The target was the toxin CcdB: MARFDVFLGSGNAPYLLDVQANELSDLNTRVVVPLIPVSEAPKPAQALNPIFKVDGAQCVMVTQYLAAIPAKTLKKATCSLADRRDEITAALDLLFFGF

The starting antibody Fv (numbered sequentially along each chain, with H: for heavy, L: for light and no prefix for target residues) was: VH: EVKLEESGGGLVQPGGSMKLSCAASGFTFSDFYMNWVRQSPEKGLEWVAEILDAYYNYAIYYAESVKERFTILRDDSKSSVYLQMNSLRAEDTGIYYCSRLRLSISRGLYFIMDVWGAGTTVTVSS VL: DIQMTQSPTSLSASVGETVTITCRTSENVYSFLTWYQQKQGKSPQVLVYNAKNLADGVPSRFSGSGSGTQYSLKINSLQPEDFGTYYCQHLYGFPSTFGGGTKLEIK

This is the structural model for those sequences.
């Protein structure tokens, strides 16, 4: 698994975006952010909540719902958002540093 | 100083069309999501539509009751938002307000419809 | 869609009384809840945003509370200018629905 890989989630969070550094891939947890379809997501707040197309659906990166989960629950990635890394990194910076 | 002014309301027959306009002044219009909300005695306040900003490529959301009949549009160069209403029905009668939605992240995450126009009246009647 | 249920639908009270209006939501709105006051013939005005924060210029006799699916607006020491209609609205997601309103009248 690699940073910016997208995995299937469950229930309220059908997709999970892996935001953990590759250098820390041996930990038994991964830090993930849910990607939630726009019809079910909280109202997006500009750079905090970029929108990505995942499996044909527009999904909100709900950065404020970030969580650590057991690494073993992440199976095969469905896609990667590495080409959008600047938007993802900016959202995380806004969450952690306010800028 | 911050103002929103709706116009374009009036009397229209069922099945007819009407276009409402909302002119904004006193703020940077392009930074805000814009909304239409309507009001009738029977239903009170009813959210109609929202159009987001350029960051989201002006994504649009409608209340189910108006979907496919109403179109929200904005023109940031004119600081204006519009509501094109087609296939009008008696239940569309009411006062139509435009409102800006202010968001904040730096002072806590919130959304607030802090400025409303005075409204424009739409009457759908034979 | 998130259903917004206000109670009571109408309320009669005397000046100086304390009143409470409630808004129940069918789903968690995570405190993205706004209270409005509307005087007859005027557009709505924000009283409380994010469930508990007073908008600028709103008297401290107004307070908002609640979380999850249940929220309240409290008016202490009711004044003559407080009569009108009160609405809740969620701004959690789409559609951003309103409650049915509470008409507050002088007894």
């Amino acid at each position: 698994m690699a940073r910016f890989d997208v995995f299937l989630g469950s229930g309220n969070a059908p997709y999970l975006l892996d935001v953990q550094a590759n250098e820390l891939s041996d930990l038994n947890t991964r830090v993930v952010v849910p990607l939630i379809p726009v019809s079910e997501a909280p109202k997006p707040a500009q750079a905090l909540n970029p929108i990505f197309k995942v499996d044909g659906a527009q999904c909100v990166m709900v950065t404020q719902y970030l969580a650590a989960i057991p690494a073993k629950t992440l199976k095969k990635a469905t896609c990667s958002l590495a080409d959008r890394r600047d938007e993802i990194t900016a959202a995380l910076d806004l969450l952690f540093f306010g800028f | 100083e911050v103002k929103l002014e709706e116009s374009g309301g009036g009397l229209v027959q069922p099945g007819g069309s009407m276009k409402l306009s909302c002119a904004a002044s006193g703020f940077t219009f392009s930074d805000f999501y814009m909304n239409w909300v309507r009001q009738s005695p029977e239903k009170g306040l009813e959210w109609v539509a929202e159009i987001l900003d350029a960051y989201y490529n002006y994504a649009i959301y409608y209340a189910e009751s108006v979907k496919e009949r109403f179109t929200i549009l904005r023109d940031d160069s004119k600081s204006s938002v519009y509501l094109q209403m087609n296939s009008l029905r008696a239940e569309d009668t009411g006062i139509y307000y435009c409102s800006r939605l202010r968001l904040s992240i730096s002072r806590g995450l919130y959304f607030i419809m802090d400025v409303w126009g005075a409204g424009t009246t739409v009457t759908v009647s034979s | 869609d998130i259903q917004m249920t206000q109670s009571p639908t109408s309320l009669s009270a005397s000046v100086g009384e304390t009143v409470t209006i409630t808004c129940r939501t069918s789903e968690n709105v995570y405190s993205f809840l706004t209270w409005y006051q509307q005087k007859q013939g005027k557009s709505p005005q924000v009283l409380v945003y994010n469930a508990k924060n007073l908008a600028d210029g709103v008297p401290s006799r107004f307070s908002g509370s609640g979380s999850g699916t249940q929220y309240s607006l409290k008016i202490n020491s009711l004044q003559p200018e407080d009569f009108g209609t009160y609405y809740c609205q969620h701004l959690y997601g789409f559609p951003s629905t309103f409650g049915g309103g509470t008409k507050l009248e002088i007894k």

All structures here were predicted, and effects on binding were computed from their interfaces rather than measured.

## Step 1: H:Tyr55

Phenylalanine in place of H:Tyr55 was predicted to be tolerated, leaving the starting design as the incumbent, or best so far. Either ring at this CDR-H2 position lay against Gln46 and Ala47, so the hydroxyl seemed to add little.

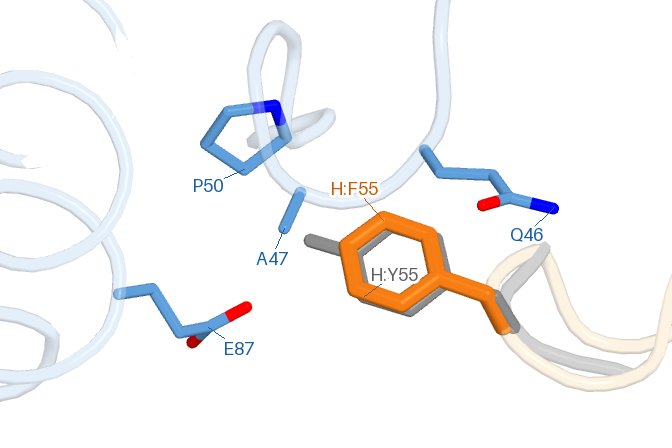
Phenylalanine in place of H:Tyr55 near Gln46, Ala47, Pro50 and Glu87, with the old side chain gray, the new one orange and target residues blue. Here and below, any dashes link polar atoms that lie close in one sampled model; some don't hold up in repeat predictions, and the text doesn't count them.

## Step 2: Both CDR3 loops

Threonine in place of H:Leu109, tryptophan in place of H:Phe111, phenylalanine in place of L:Tyr92 and histidine in place of L:Phe94 made the modelled interaction much weaker. The tryptophan added contact with Pro44, and the histidine hydrogen-bonded to Lys43. However, L:Phe92 only rested on Tyr65, whereas the tyrosine had touched Pro42 and hydrogen-bonded to Tyr65 and, backbone to backbone, Lys43. No single change could be blamed, and all were dropped.

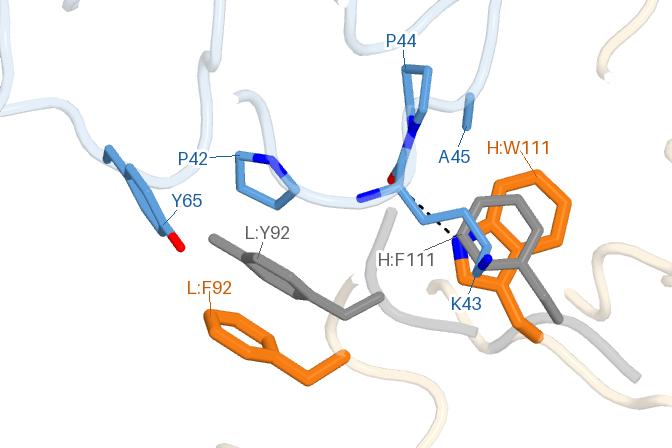
Tryptophan in place of H:Phe111 and phenylalanine in place of L:Tyr92, with Pro42 through Ala45 and Tyr65.

## Step 3: H:Phe111

Asparagine in place of H:Phe111 was expected to make little difference and was not kept. The CDR-H3 ring had covered Lys43 and Ala45, while the smaller amide only grazed Lys43. H:Leu103 moved from Gln46 onto both residues, perhaps making up the loss.

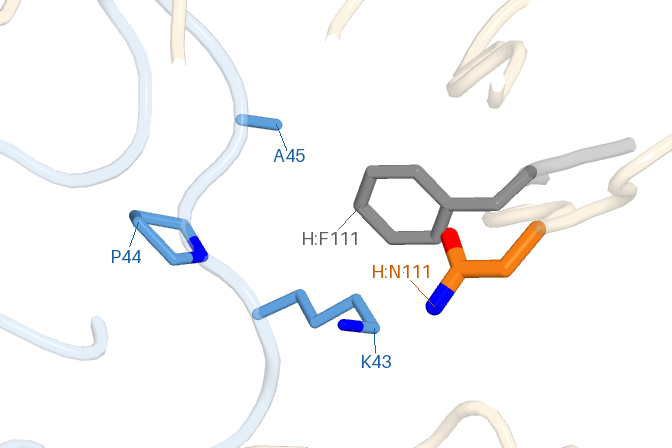
Asparagine in place of H:Phe111, beside Lys43, Pro44 and Ala45.

## Step 4: H:Tyr56

With asparagine in place of H:Tyr56, the modelled interaction stayed about level, and the incumbent stood. This CDR-H2 position gave up packing against Pro44 and Ile51 and a hydrogen bond to Ala45. The amide still bonded to the backbone of Gln46 and Asn49, which, with H:Leu52 now covering Pro44, apparently sufficed.

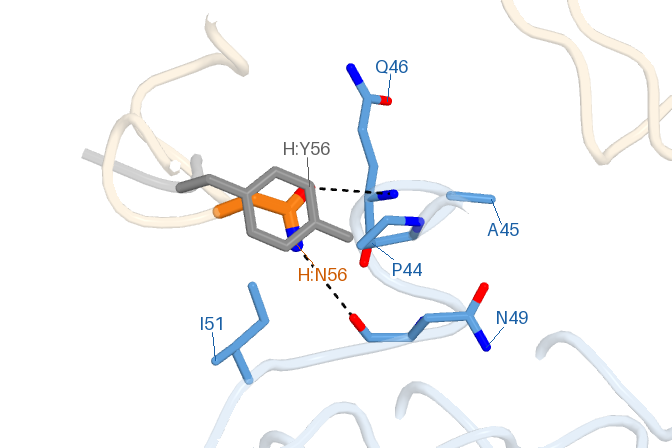
Asparagine in place of H:Tyr56, with Pro44, Gln46, Asn49 and Ile51.

## Step 5: L:Phe94

Aspartate in place of L:Phe94 was predicted to be damaging and was discarded. In CDR-L3, it exchanged ring packing on Lys43 for a salt bridge, while H:Asp53 lost its hydrogen bond to Gln46. Lys43 already paired with H:Glu50, so another carboxylate may not have repaid the cost of shedding its water.

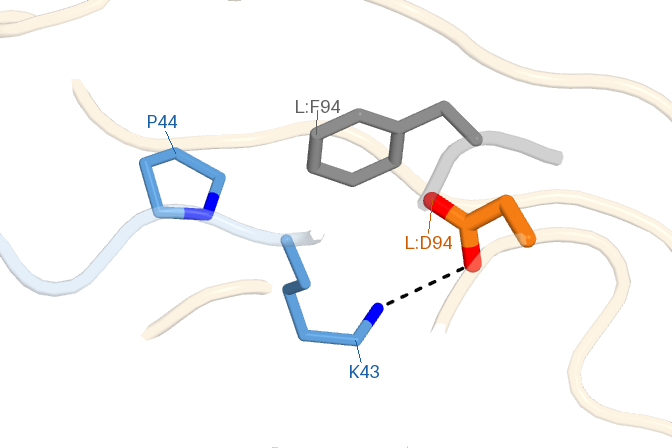
Aspartate in place of L:Phe94, next to Lys43 and Pro44.

## Step 6: L:Ser96

Tryptophan in place of L:Ser96 was expected to hurt badly and was rejected. The small CDR-L3 serine had hydrogen-bonded to Lys43. The variant could not be placed reliably on the target, so its contacts were unknown, but an indole plausibly crowded the space the lysine needed.

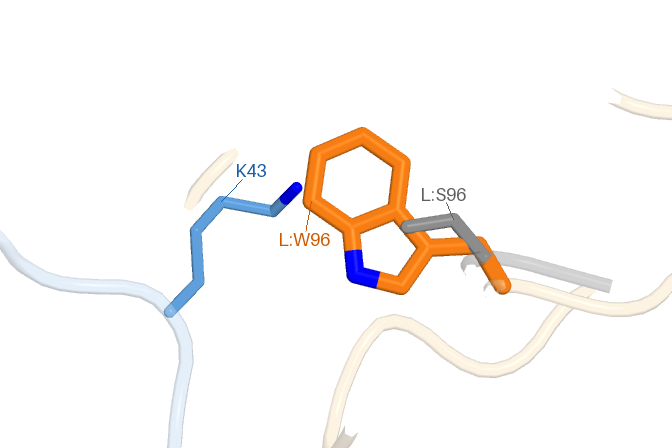
Tryptophan in place of L:Ser96 near Lys43, overlaid on the earlier design's pose.

## Step 7: L:Phe94 again

Asparagine in place of L:Phe94 was predicted to be advantageous, and this design became the incumbent. Unlike the ring, the amide only brushed Lys43. H:Leu52 gained contact with Pro44 and H:Tyr55 shifted from Ala47 to Pro50 and Ile51, although H:Tyr61 left Val38 and H:Leu103 left Gln46. Aspartate had produced much the same rearrangement, so the difference may have lain in keeping this position neutral.

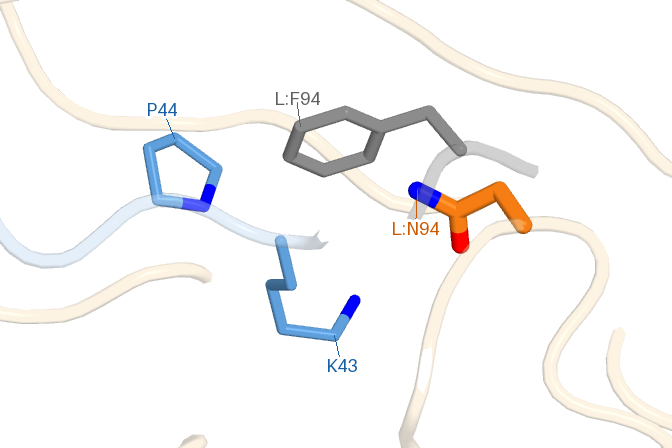
Asparagine in place of L:Phe94, next to Lys43 and Pro44.

## Step 8: H:Phe111 again

Proline in place of H:Phe111 weakened the modelled interaction greatly and was not retained. Packing against Lys43 and Pro44 dwindled to a faint touch on the lysine, and L:Tyr92 lost its backbone hydrogen bond to that residue. Since asparagine had been tolerated, proline's constraint on the loop backbone was a likelier cause than the missing aromatic ring.

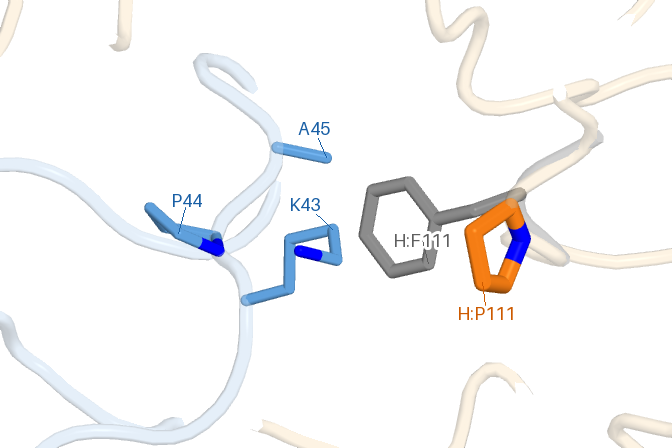
Proline in place of H:Phe111, beside Lys43, Pro44 and Ala45.

## Step 9: H:Tyr33

Leucine in place of H:Tyr33 was predicted to be severely damaging, so the tyrosine stayed. From CDR-H1, it had lain against Lys43 while hydrogen-bonding to the Pro44 backbone. Leucine offered neither a flat face nor a hydroxyl, which may explain why no dependable model of the complex emerged.

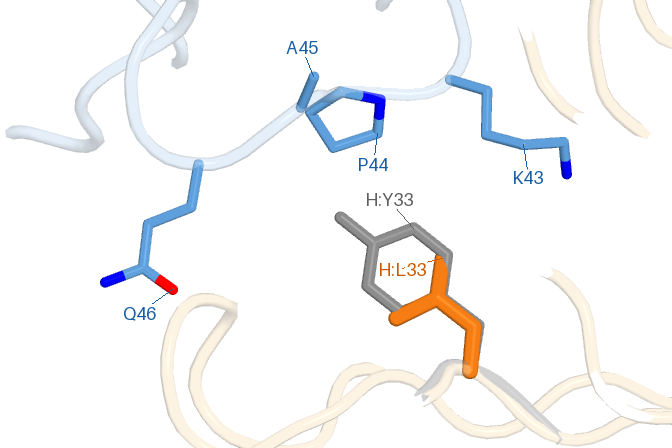
Leucine in place of H:Tyr33, overlaid on the earlier pose with Lys43 through Gln46.

## Step 10: Around Lys43 and Pro44

Isoleucine in place of H:Tyr33, phenylalanine in place of H:Leu52, leucine in place of H:Phe111 and tyrosine in place of L:Leu91 were together expected to hurt greatly, and none was kept. All the original residues had bordered Lys43 or Pro44, and the variant's position on the target was uncertain. Losing H:Tyr33 could have been enough, given step 9, but the changes were not separated.

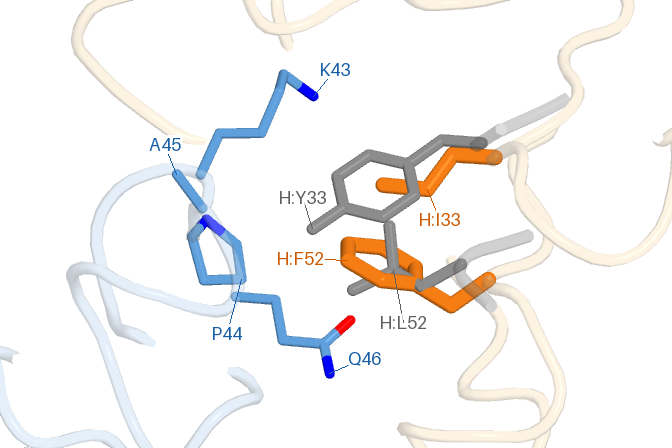
Isoleucine in place of H:Tyr33 and phenylalanine in place of H:Leu52, overlaid on the earlier pose with Lys43 through Gln46.

## Step 11: CDR-H2 and CDR-H3

Asparagine in place of H:Asp53, aspartate in place of H:Leu103, leucine in place of H:Ile105 and phenylalanine in place of H:Leu109 made the modelled interaction stronger. All four joined L:Asn94 in the new incumbent.

H:Asp103 kept the leucine's contact with Ala45 and added a hydrogen bond to the Gln46 backbone. Elsewhere, H:Phe111 regained Ala45 and L:Ser96 bonded to Lys43 again. The other changes showed little directly: H:Asn53 still only skimmed Gln46, H:Leu105 traded packing on Leu94 for a light touch on Ala47, and H:Phe109 had no consistent partner. The added hydrogen bonds were a plausible explanation, but the credit belonged to the set.

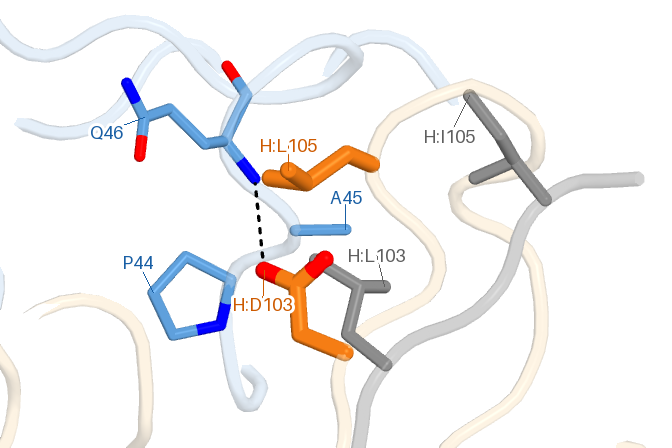
Leucine in place of H:Ile105 and aspartate in place of H:Leu103 near Pro44, Ala45 and Gln46, with the old binder overlaid on the new pose.

## Step 12: H:Tyr110

Glycine in place of H:Tyr110 was expected to help and was carried into the incumbent. Neither residue made lasting contact with the target. H:Leu105 gained hydrophobic packing on Phe99, while the hydrogen bonds from H:Tyr56 to Ala45 and H:Asp103 to Gln46 disappeared, as did contact between L:Tyr92 and Pro42. These contacts did not clearly explain the gain, though a flexible glycine may have let CDR-H3 settle more comfortably.

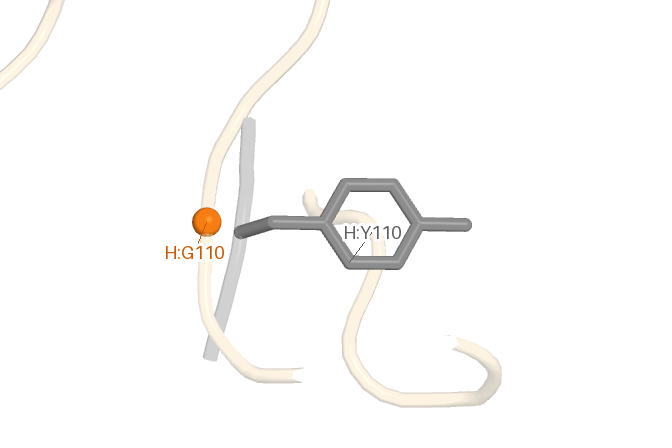
Glycine in place of H:Tyr110, with no target residue near enough to show.

## Step 13: CDR-H1 and both CDR3 loops

Aspartate in place of H:Tyr33, methionine in place of H:Ser106, glycine in place of H:Phe109 and phenylalanine in place of L:Tyr92 were predicted to be highly damaging, and the incumbent stood. The methionine reached Leu94, but the other new residues had no stable target contacts. Gone were the hold of H:Tyr33 on Lys43 and Pro44 and the packing that H:Phe109 had by then made on Ala45 and Leu48. Either loss could have contributed.

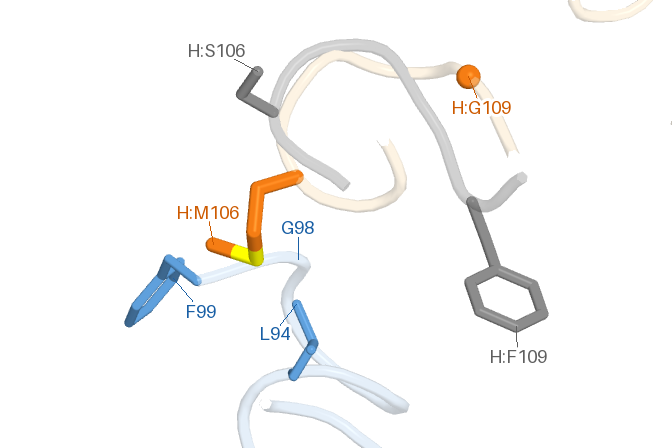
Glycine in place of H:Phe109 and methionine in place of H:Ser106 near Leu94, Gly98 and Phe99, with the old binder overlaid on the new pose.

## Step 14: H:Tyr56 again

With leucine in place of H:Tyr56, the modelled interaction became far weaker, and the change was dropped. Leucine still lay against Pro44, Gln46 and Ile51, but could not hydrogen-bond to the backbone of Gln46 and Asn49 as tyrosine and asparagine had. H:Tyr55 also lost its hold on Ile51, and H:Tyr33 its packing on Lys43. Aliphatic contact alone appeared insufficient here.

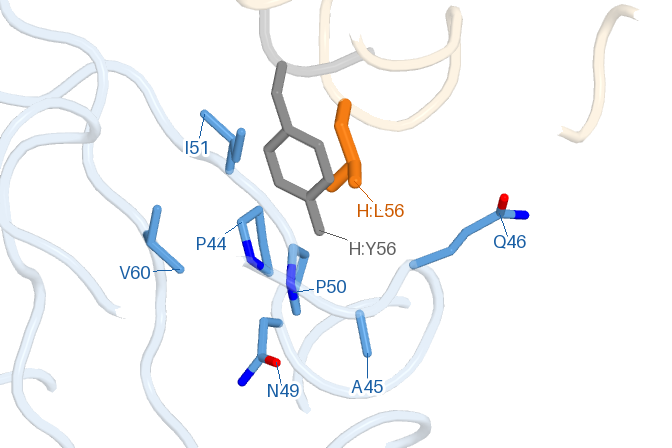
Leucine in place of H:Tyr56, with Pro44, Gln46, Asn49 and Ile51.

## Step 15: H:Ala59 and CDR-H3

Tryptophan in place of H:Ala59, isoleucine in place of H:Leu105, histidine in place of H:Phe109 and tyrosine in place of H:Phe111 were expected to hurt severely and were set aside. The tryptophan extended from Val38 to Ser39, and the tyrosine hydrogen-bonded to the backbone from Lys43 to Ala45. Against that, H:Ile105 missed Phe99, H:His109 left Ala45 and Leu48, and H:Leu101 came off Lys43. Lost nonpolar packing may have outweighed the new bonds, though no change was isolated.

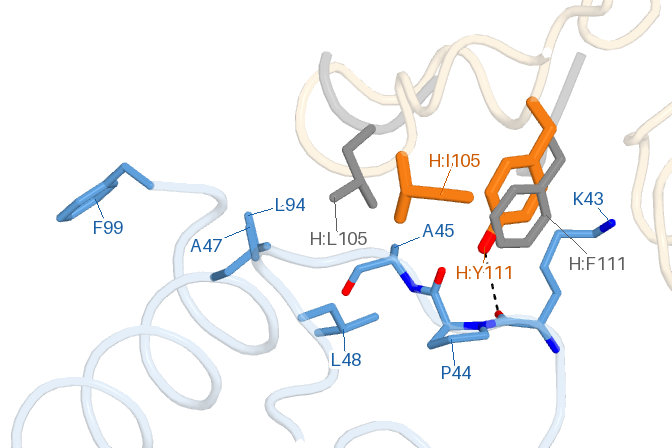
Tyrosine in place of H:Phe111 and isoleucine in place of H:Leu105, with Lys43 through Ala45, Leu48, Leu94 and Phe99.

## Step 16: L:Leu91

Proline in place of L:Leu91 was predicted to be very damaging and was not adopted. The leucine had hardly met Lys43, whereas the proline's backbone hydrogen-bonded to it. Yet H:Phe111 lost Pro44, H:Leu105 lost Phe99 and H:Tyr61 lost Ser39, suggesting that a stiffer CDR-L3 disturbed how the heavy chain sat.

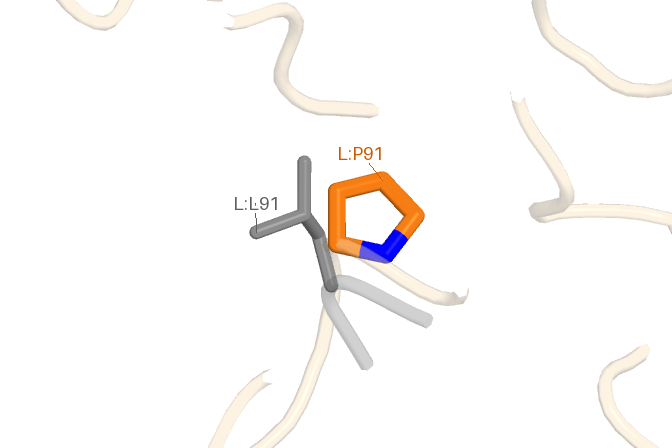
Proline in place of L:Leu91, with no target residue near enough to show.

## Step 17: The H:Tyr56 hydroxyl

Phenylalanine in place of H:Tyr56 was predicted to be tolerated, without displacing the incumbent. Like leucine, it lost the hydrogen bonds to Gln46 and Asn49 and kept packing on Pro44, Gln46 and Ile51. It also reached Val60, while H:Tyr55 gained a hydrogen bond to Glu87. The aromatic ring apparently fitted well enough to do without the hydroxyl.

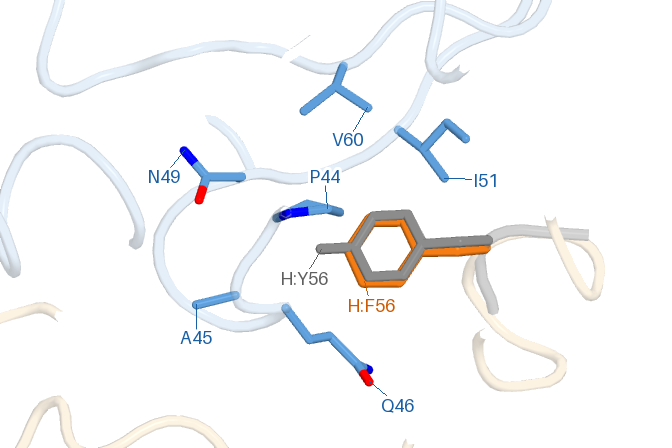
Phenylalanine in place of H:Tyr56, with Pro44, Gln46, Asn49, Ile51 and Val60.

## What the predictions favored

The best design was the incumbent from step 12, with a modelled interaction far stronger than at the start. It carried H:Asn53, H:Asp103, H:Leu105, H:Phe109, H:Gly110 and L:Asn94: VH: EVKLEESGGGLVQPGGSMKLSCAASGFTFSDFYMNWVRQSPEKGLEWVAEILNAYYNYAIYYAESVKERFTILRDDSKSSVYLQMNSLRAEDTGIYYCSRLRDSLSRGFGFIMDVWGAGTTVTVSS VL: DIQMTQSPTSLSASVGETVTITCRTSENVYSFLTWYQQKQGKSPQVLVYNAKNLADGVPSRFSGSGSGTQYSLKINSLQPEDFGTYYCQHLYGNPSTFGGGTKLEIK

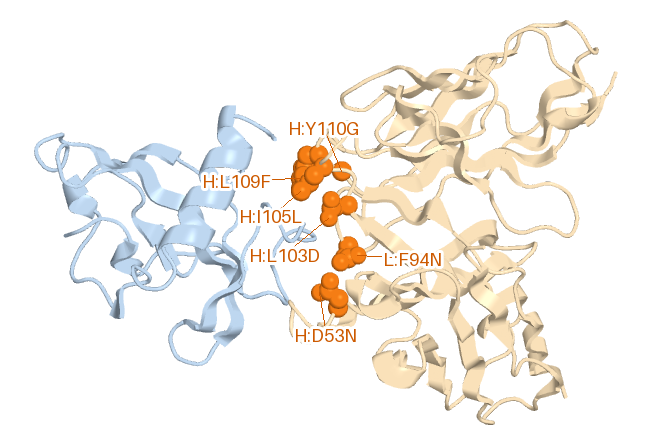
The final complex, with CcdB pale blue, the Fv pale orange and side chains that differ from the start as orange spheres.

The predictions favored a binder wrapped around CcdB's Lys43 to Gln46 loop. H:Glu50 supplied the lysine's countercharge, while H:Tyr33, H:Leu101 and H:Phe111 packed around it. Tyrosine looked important at H:33, where it also bonded to the Pro44 backbone and every design replacing it fared much worse. Nearby, the models preferred a neutral amide at L:94 and serine over a bulky ring at L:96.

In CDR-H2, either aromatic tried served at H:55, while H:56 seemed to need an aromatic ring or an amide able to bond to the target backbone. In CDR-H3, the favored design had glycine at H:110 and hydrophobic side chains at H:105 and H:109 covering Ala45, Leu48 and Phe99, although those two positions were only changed in groups.

The predictions argued against aspartate at L:94, leucine at H:56 and proline at H:111 or L:91. They also gave no reason to pursue an extra salt bridge or hydrogen bond at the expense of the surrounding packing.